User: What surface does this nanobody cover on its target, a putative HDIG domain-containing protein from Clostridium?

Target: MNNSVFILECKMEGIVNMIYRIKQFLWHIISPFKPIDYIFLRNYLDKEEMDLFCDLRSAEKQHCIRVAKASLQYINNGEFSEAHSSLDKTWFMKVCLLHDIGKRFGSLSIIDKSLLVIISKLFKNSMNKYMNINKVDVYYNHPLKGYECLKELNKYDERLLYIIKNHHNYKIKGDEMLDILIHFDNLN

Starting nanobody: QVQLVESGGGSAQPGGSLRLSCAVSGSISNIIEIGWFRQAPGKQRELVARILSSREYANYADSVKGRFTISRDNGWNTVYLQSNSLKPEDSAVYYCNVQVSIGPPYRFEKYWGQGTQVTVSS

Structure prediction before any mutation:
């Protein structure tokens, strides 16, 4: 009797989980084709920053917007607000929106990523020759390229530049802003 | 659904130590943080310590800095609060709290344990 109810509940959980995964997959596929939320962007980016952001591919734009919106919702939940009391929300939204700005110099398509996998498997020691290709260089080095791009504008504090430079350095611990950015970057 | 069970509470003398545990079960993907809160009689619930999931940033209330340490096991199944140099003012019911990111579009759900009593004799 109880075993029959438990088995049915497990089947229903499996079906719900599969539907959820299908919805997530579809959401990620169609997200790059949704309208860009320029109202949200204008709240946080000035004209120069908007011009840089608009050079990103549509998929990269949507990714950065998702990271920023998710981070904002987390910060605004308020349960740990005393721990966030010094956080400048406008500043952090700029961090989220600009964290992948290095990808404006070229990003790898799915086809390009597939070719890199094939090349690396077939020509293990030849990857160094391909690091000079602009798309490959950007794929591996976009945090540094973003840092250099923003540093040349000479209008950002060293803290913002540090986070953007290091947002793929998963060895760094004890940094709240990196922790939050990395969490939502990995989910989006 | 996420379920939380606190343990390790009890009585201690001033200067003593207790190790609180929070066992986390259920759907635990996308945990963003786990925190310890406490509530003394007639007082508001207050944050004691929290730990973020991605890079383990930890933050403490001023009243417990240097005395309490939050930590976790691999996989986030259990979160600990090592409470050293206990004082009578640390007496409270201690609650574990978990925040989970659900999405997209993202929303946040919070889960609370039933609490464990800590009593430090005066």
């Amino acid at each position: 009797m109880n075993n029959s109810v438990f088995i049915l509940e497990c089947k229903m959980e499996g079906i719900v989980n599969m539907i959820y995964r299908i919805k997530q997959f579809l959401w990620h596929i169609i997200s790059p084709f949704k309208p860009i939320d320029y109202i949200f962007l204008r709240n946080y980016l000035d004209k120069e920053e908007m011009d840089l952001f608009c050079d990103l591919r549509s998929a990269e734009k949507q990714h950065c917007i998702r990271v920023a919106k998710a981070s904002l919702q987390y910060i605004n939940n308020g349960e740990f607000s005393e721990a966030h009391s010094s956080l400048d929300k406008t500043w952090f939204m700029k961090v989220c929106l600009l964290h992948d700005i290095g990808k404006r110099f070229g990003s790898l398509s799915i086809i390009d990523k597939s070719l890199l996998v094939i090349i690396s498997k077939l020509f293990k020691n030849s990857m160094n020759k391909y690091m000079n290709i602009n798309k490959v260089d950007v794929y591996y080095n976009h945090p540094l390229k973003g840092y250099e791009c923003l540093k040349e504008l000479n209008k950002y504090d060293e803290r913002l530049l540090y986070i953007i430079k290091n947002h793929h350095n998963y060895k760094i611990k004890g940094d709240e802003m990196l922790d939050i950015l990395i969490h939502f970057d990995n989910l989006n | 659904q996420v379920q939380l069970v606190e343990s390790g509470g009890g009585s201690a003398q001033p200067g003593g130590s207790l190790r609180l545990s929070c066992a986390v079960s259920g759907s635990i993907s996308n945990i963003i943080e786990i925190g310890w809160f406490r509530q003394a009689p007639g007082k508001q619930r207050e944050l004691v310590a929290r730990i973020l999931s991605s890079r383990e940033y930890a933050n403490y209330a001023d009243s417990v800095k240097g005395r309490f340490t939050i930590s976790r096991d691999n996989g986030w199944n259990t979160v600990y609060l090592q409470s050293n140099s206990l004082k009578p003012e640390d007496s409270a019911v201690y609650y574990c709290n978990v925040q989970v990111s659900i999405g997209p579009p993202y929303r946040f759900e919070k889960y609370w344990g039933q609490g464990t009593q800590v009593t430090v004799s005066s």

Reply: It covers a mostly helical face carrying the target's Y74, F80, H183, F184 and L187. Beside these lie the acidic E176 and D179 and a loop from Y170 to D175, where the binder's CDR2 rests. Numbering is sequential along each chain, with no antibody scheme. All structures and binding outcomes here are computed predictions, not measurements.

User: My colleague thinks E56I with Y57F, in CDR2, binds more poorly than the starting design, our incumbent. Is that the prediction?

Reply: Yes, far more poorly. The binder's E56 forms a salt bridge with the target's K173, and its Y57 lies against the target's G174, D175, E176 and D179. The variant has no reliable pose, and neither edit can be blamed alone.

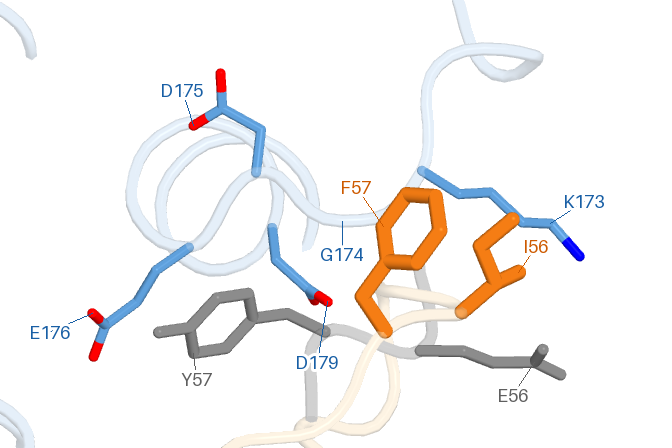
E56I and Y57F, overlaid on the earlier pose, with old side chains gray, new ones orange and target residues K173 to E176 and D179 blue. Only one of the repeated predictions is pictured each time, with dashes for its possible hydrogen bonds; the discussion ignores those that don't recur across predictions.

User: Does E56D with Y57G enhance binding?

Reply: No, predicted binding falls. D56 still pairs with the target's K173, but glycine gives up the tyrosine's packing and the binder shifts. Keeping the charge pair apparently cannot make up for that.

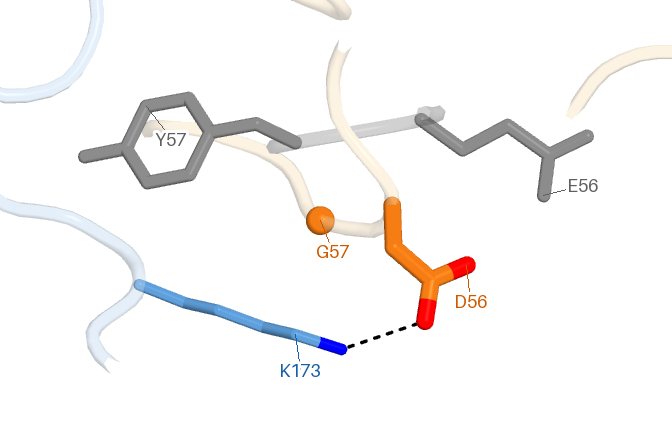
E56D and Y57G with the target's K173.

User: Is R55G, also in CDR2, expected to raise or lower affinity?

Reply: It is expected to raise it, and becomes the incumbent. R55 lies against the target's Y170, D179 and I182. Glycine drops that packing, keeps its backbone hydrogen bond to D179 and adds one to the backbone of the target's G174. The binder's E56 loses its salt bridge, so a closer backbone fit probably matters more.

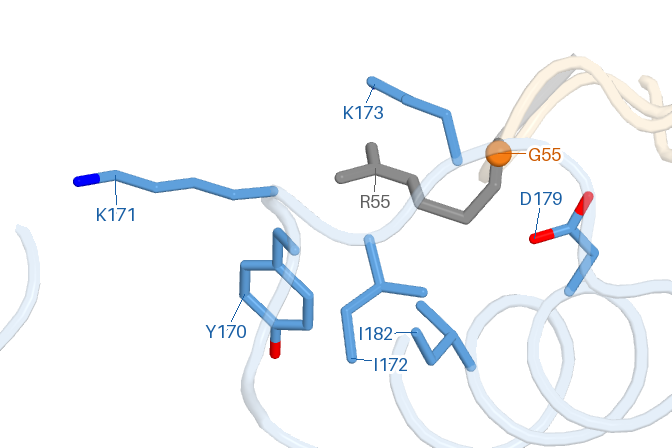
R55G with target residues Y170 to K173, D179 and I182.

User: Is S54K with Y57R, in the same loop, an improvement over the incumbent?

Reply: No, it is a large predicted step backward. Position 54 moves from the target's D179 and I182 to H183. R57 leaves the tyrosine's site to pair with D179 and bond to the backbone of the target's Y170 and I172. The binder's G55 loses its bonds to G174 and D179, which may outweigh those gains.

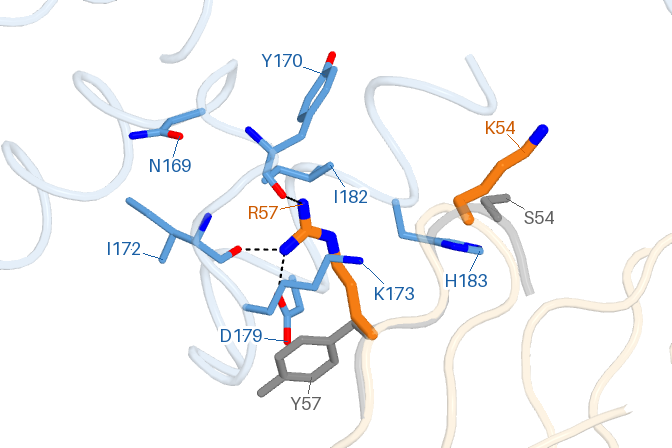
S54K and Y57R with target residues including Y170, I172, D179 and H183.

User: Rate G55Y: helps, hurts or neutral?

Reply: It hurts predicted binding badly. Tyrosine nestles against the target's Y170, I172, L178, D179 and I182, but the backbone bond to G174 disappears. Arginine here also lacks that bond, suggesting that glycine's flexibility is worth more than side-chain packing.

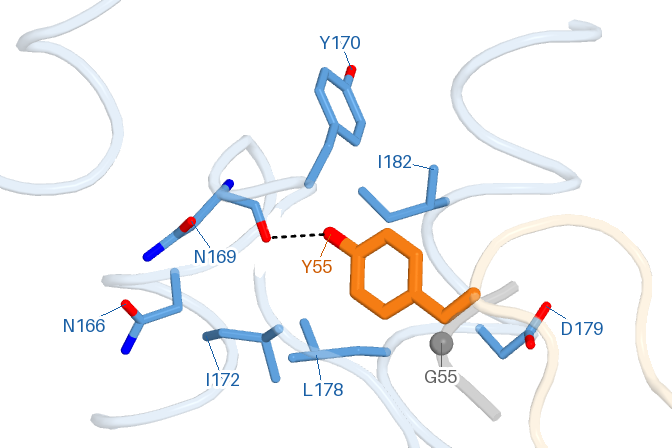
G55Y with target residues including Y170, I172, L178 and I182.

User: Is my colleague right to expect poorer binding from Y57K alone?

Reply: Yes, the predicted loss is large. Despite the acids nearby, lysine finds no lasting partner, and the binder's G55 loses its bonds to the target's G174 and D179. Tyrosine's packing over the target's G174 to E176 seems to steady the loop.

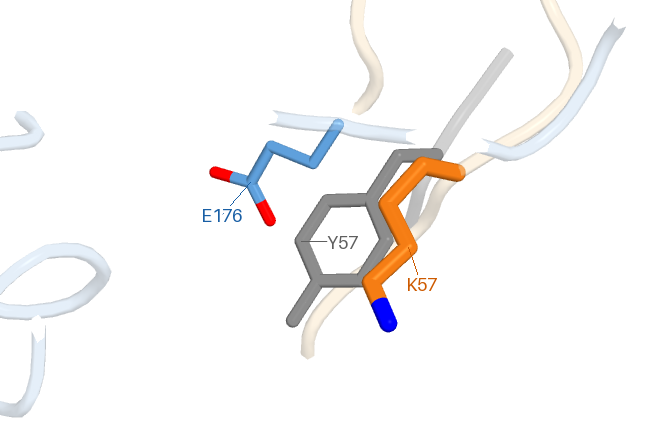
Y57K with the target's E176.

User: Does Y57S with Q99W, in CDR3, enhance binding?

Reply: No, predicted binding drops sharply, with no dependable pose. Serine removes the ring at 57, while tryptophan adds bulk where Q99 only brushes the target's Y74, E79 and F80. Their effects cannot be separated.

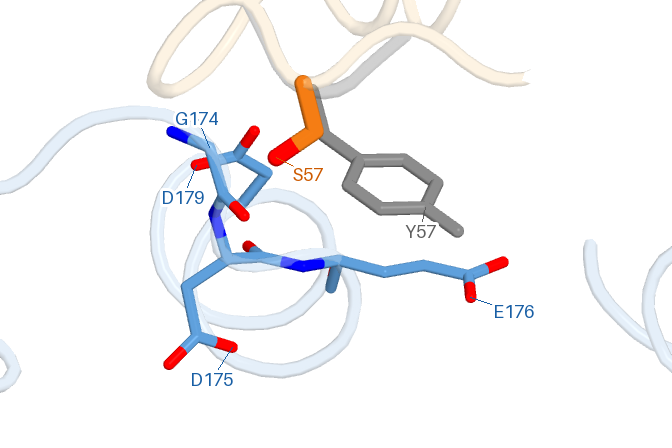
Y57S, overlaid on the earlier pose, with target residues G174 to E176 and D179.

User: Should S101L, in CDR3, raise or lower affinity?

Reply: It is expected to lower it greatly. Serine hydrogen-bonds to the target's H183, whereas leucine leans on the target's F184 and L187. The hydrophobic contact apparently cannot replace a small, well-placed polar partner for the histidine.

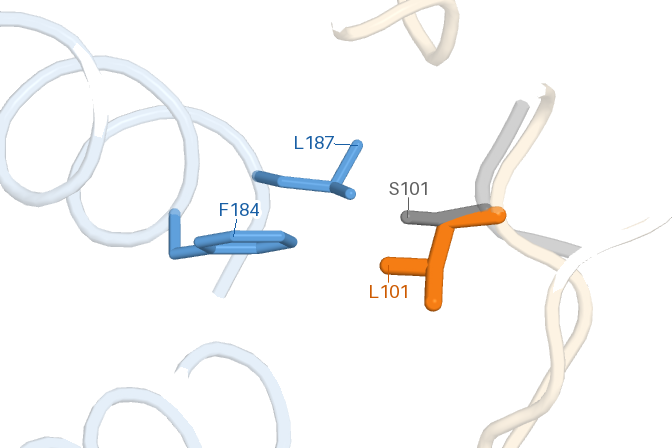
S101L with the target's F184 and L187.

User: Is I31H, in CDR1, an improvement?

Reply: No, it is predicted to be on par, so the incumbent stays. Either side chain only grazes the target's H183. The binder's E56 regains its salt bridge to the target's K173 without evident benefit.

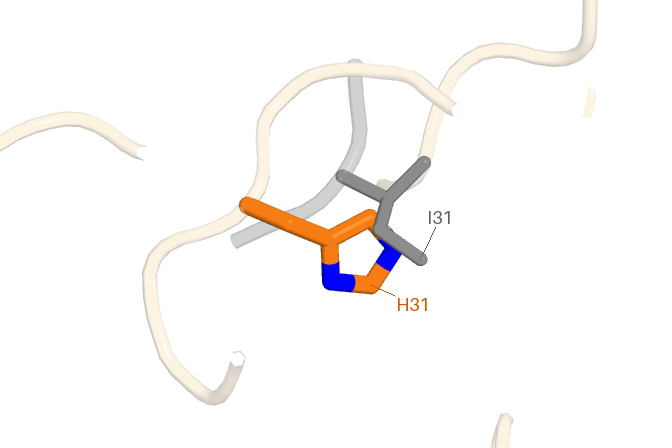
I31H, with no target residue near enough to draw.

User: How does F108K, in CDR3, rate?

Reply: It hurts severely in the prediction, leaving no trustworthy pose. F108 rests on the target's Q73, Y74 and N77, and a charged side chain probably suits that spot beside an aromatic ring poorly.

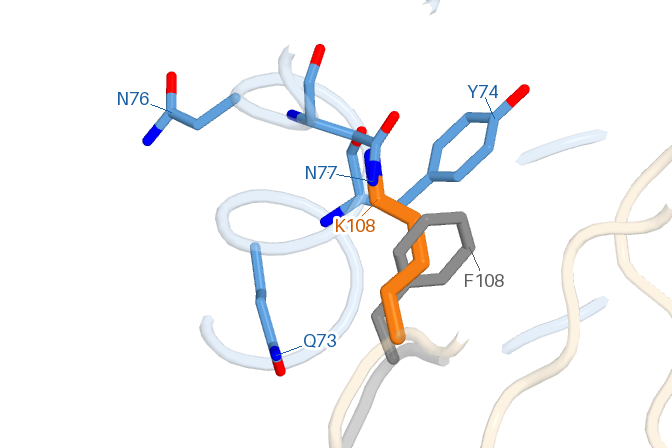
F108K, overlaid on the earlier pose, with target residues Q73, Y74, N76 and N77.

User: My colleague suspects that Q99H weakens binding. Does it?

Reply: No, predicted binding is comparable, and the incumbent stays. Histidine replaces glutamine's light contacts with packing on the target's G78. The binder's G103 gains a hydrogen bond to the target's Y20 while its Y106 loses one to the target's L187, perhaps an even trade.

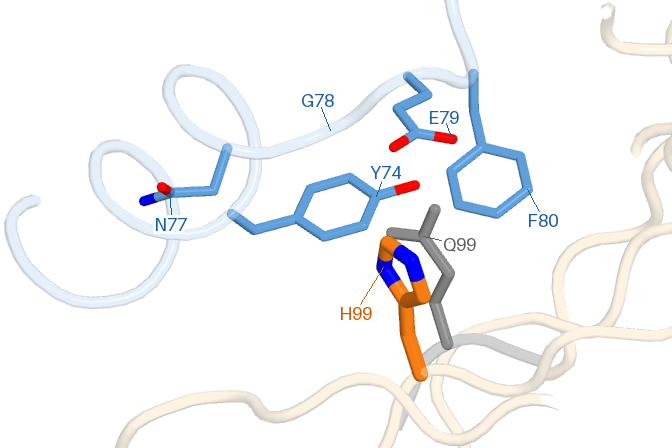
Q99H with target residues Y74 and N77 to F80.

User: Does Y106W with F108V, both in CDR3, enhance binding?

Reply: Yes, predicted binding improves, and both edits enter the incumbent. W106 keeps tyrosine's contacts with the target's L187 and N188, and its larger ring also reaches the target's W27. V108 stays on the target's Y74, trades N77 for F184 and bonds to Q73 through its own backbone. Better hydrophobic fit is a plausible reason, though neither edit is tested alone.

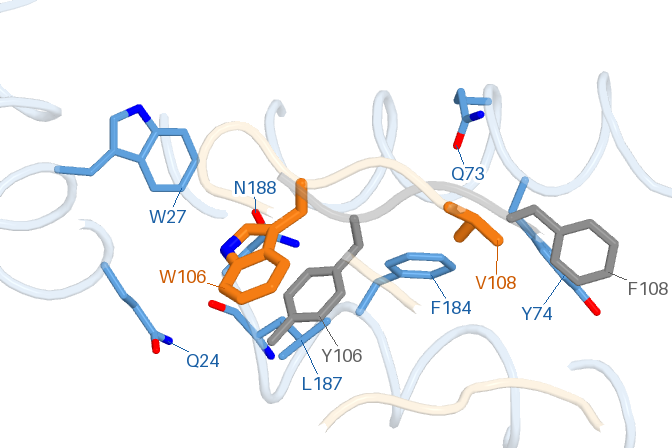
Y106W and F108V with target residues including W27, Q73, Y74, F184 and L187.

User: Is I31R with R107P, in CDR3, expected to raise or lower affinity?

Reply: It is expected to lower it greatly. The old residues only skim the target's H183 and Q73. R31 holds no stable contact, P107 meets the target's Y20, and the binder shifts. Its G55 loses its backbone bonds, and its E33 comes near the target's like-charged E176. Either edit could be responsible.

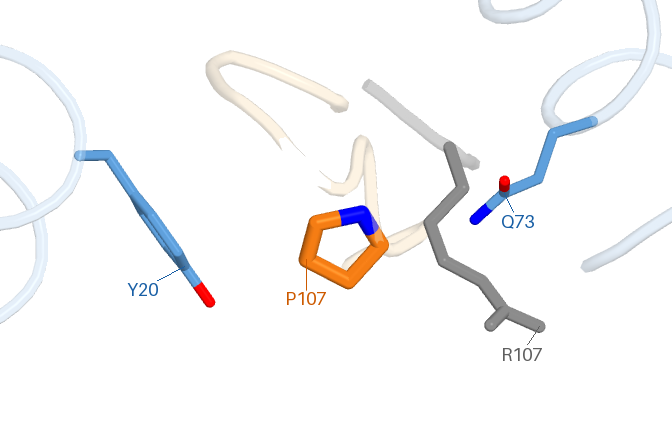
R107P with the target's Y20 and Q73.

User: Is S54I with Y57E an improvement?

Reply: No, it is a major predicted setback, without a credible pose. The incumbent's S54 bonds to the backbone of the target's D179, which isoleucine's side chain cannot do. Glutamate replaces the ring beside the target's acidic E176 and D179, where repulsion may add to the damage.

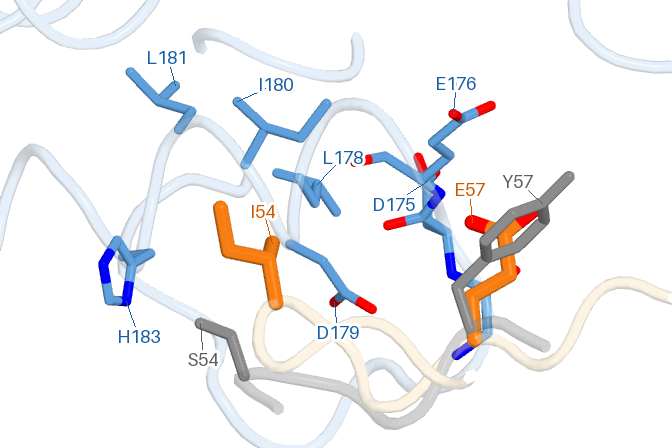
S54I and Y57E, overlaid on the earlier pose, with target residues including E176, D179 and H183.

User: How does S54R rate?

Reply: It helps predicted binding and joins the incumbent. Arginine gives up serine's bond but forms a salt bridge with the target's D179, lies against I182 and bonds to the backbone of Y170 and I172, despite the nearby positive K173. R57 makes similar contacts in a much poorer variant, so the difference is probably that here the binder's G55 and Y57 keep their hold.

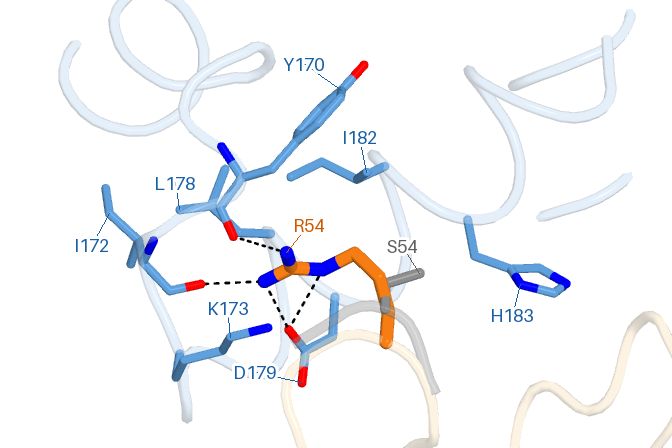
S54R with target residues including Y170, I172, K173, D179 and I182.

User: Which design is best overall, and what does this target want?

Reply: The best carries S54R, R55G, Y106W and F108V. It is predicted to bind far better than the start, with a confidently modelled interface.

Final nanobody: QVQLVESGGGSAQPGGSLRLSCAVSGSISNIIEIGWFRQAPGKQRELVARILSRGEYANYADSVKGRFTISRDNGWNTVYLQSNSLKPEDSAVYYCNVQVSIGPPWRVEKYWGQGTQVTVSS

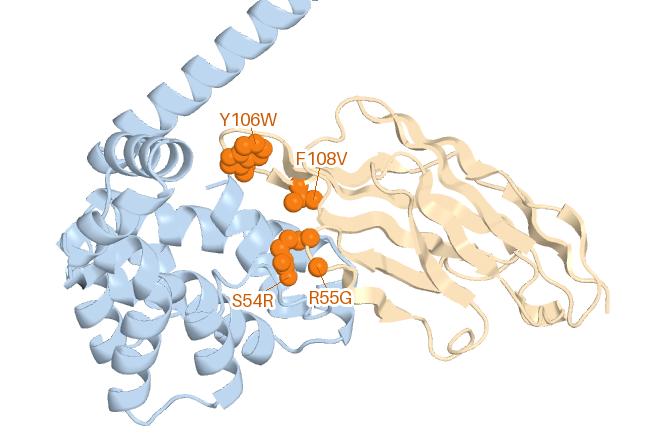
The whole final complex, with the target pale blue, the binder pale orange and changed side chains as orange spheres.

Around the target's D179 and adjoining loop, the predictions favor arginine at binder position 54, glycine at 55 and tyrosine at 57. On the helical face, they favor serine at binder position 101 for the target's H183, and tryptophan at 106 together with valine at 108 for the target's W27, L187, Y74 and F184. The binder's I32, E33 and R50 also hold the target's Y74, with R50 pairing with E176, though none of them is varied. Binder positions 31 and 99 tolerate histidine without gain.

The predictions argue against bulk at 55, leucine at 101 and lysine at 108, and every variant that replaces Y57 fares worse. Extra contacts do not appear to pay when they cost CDR2 its backbone bonds.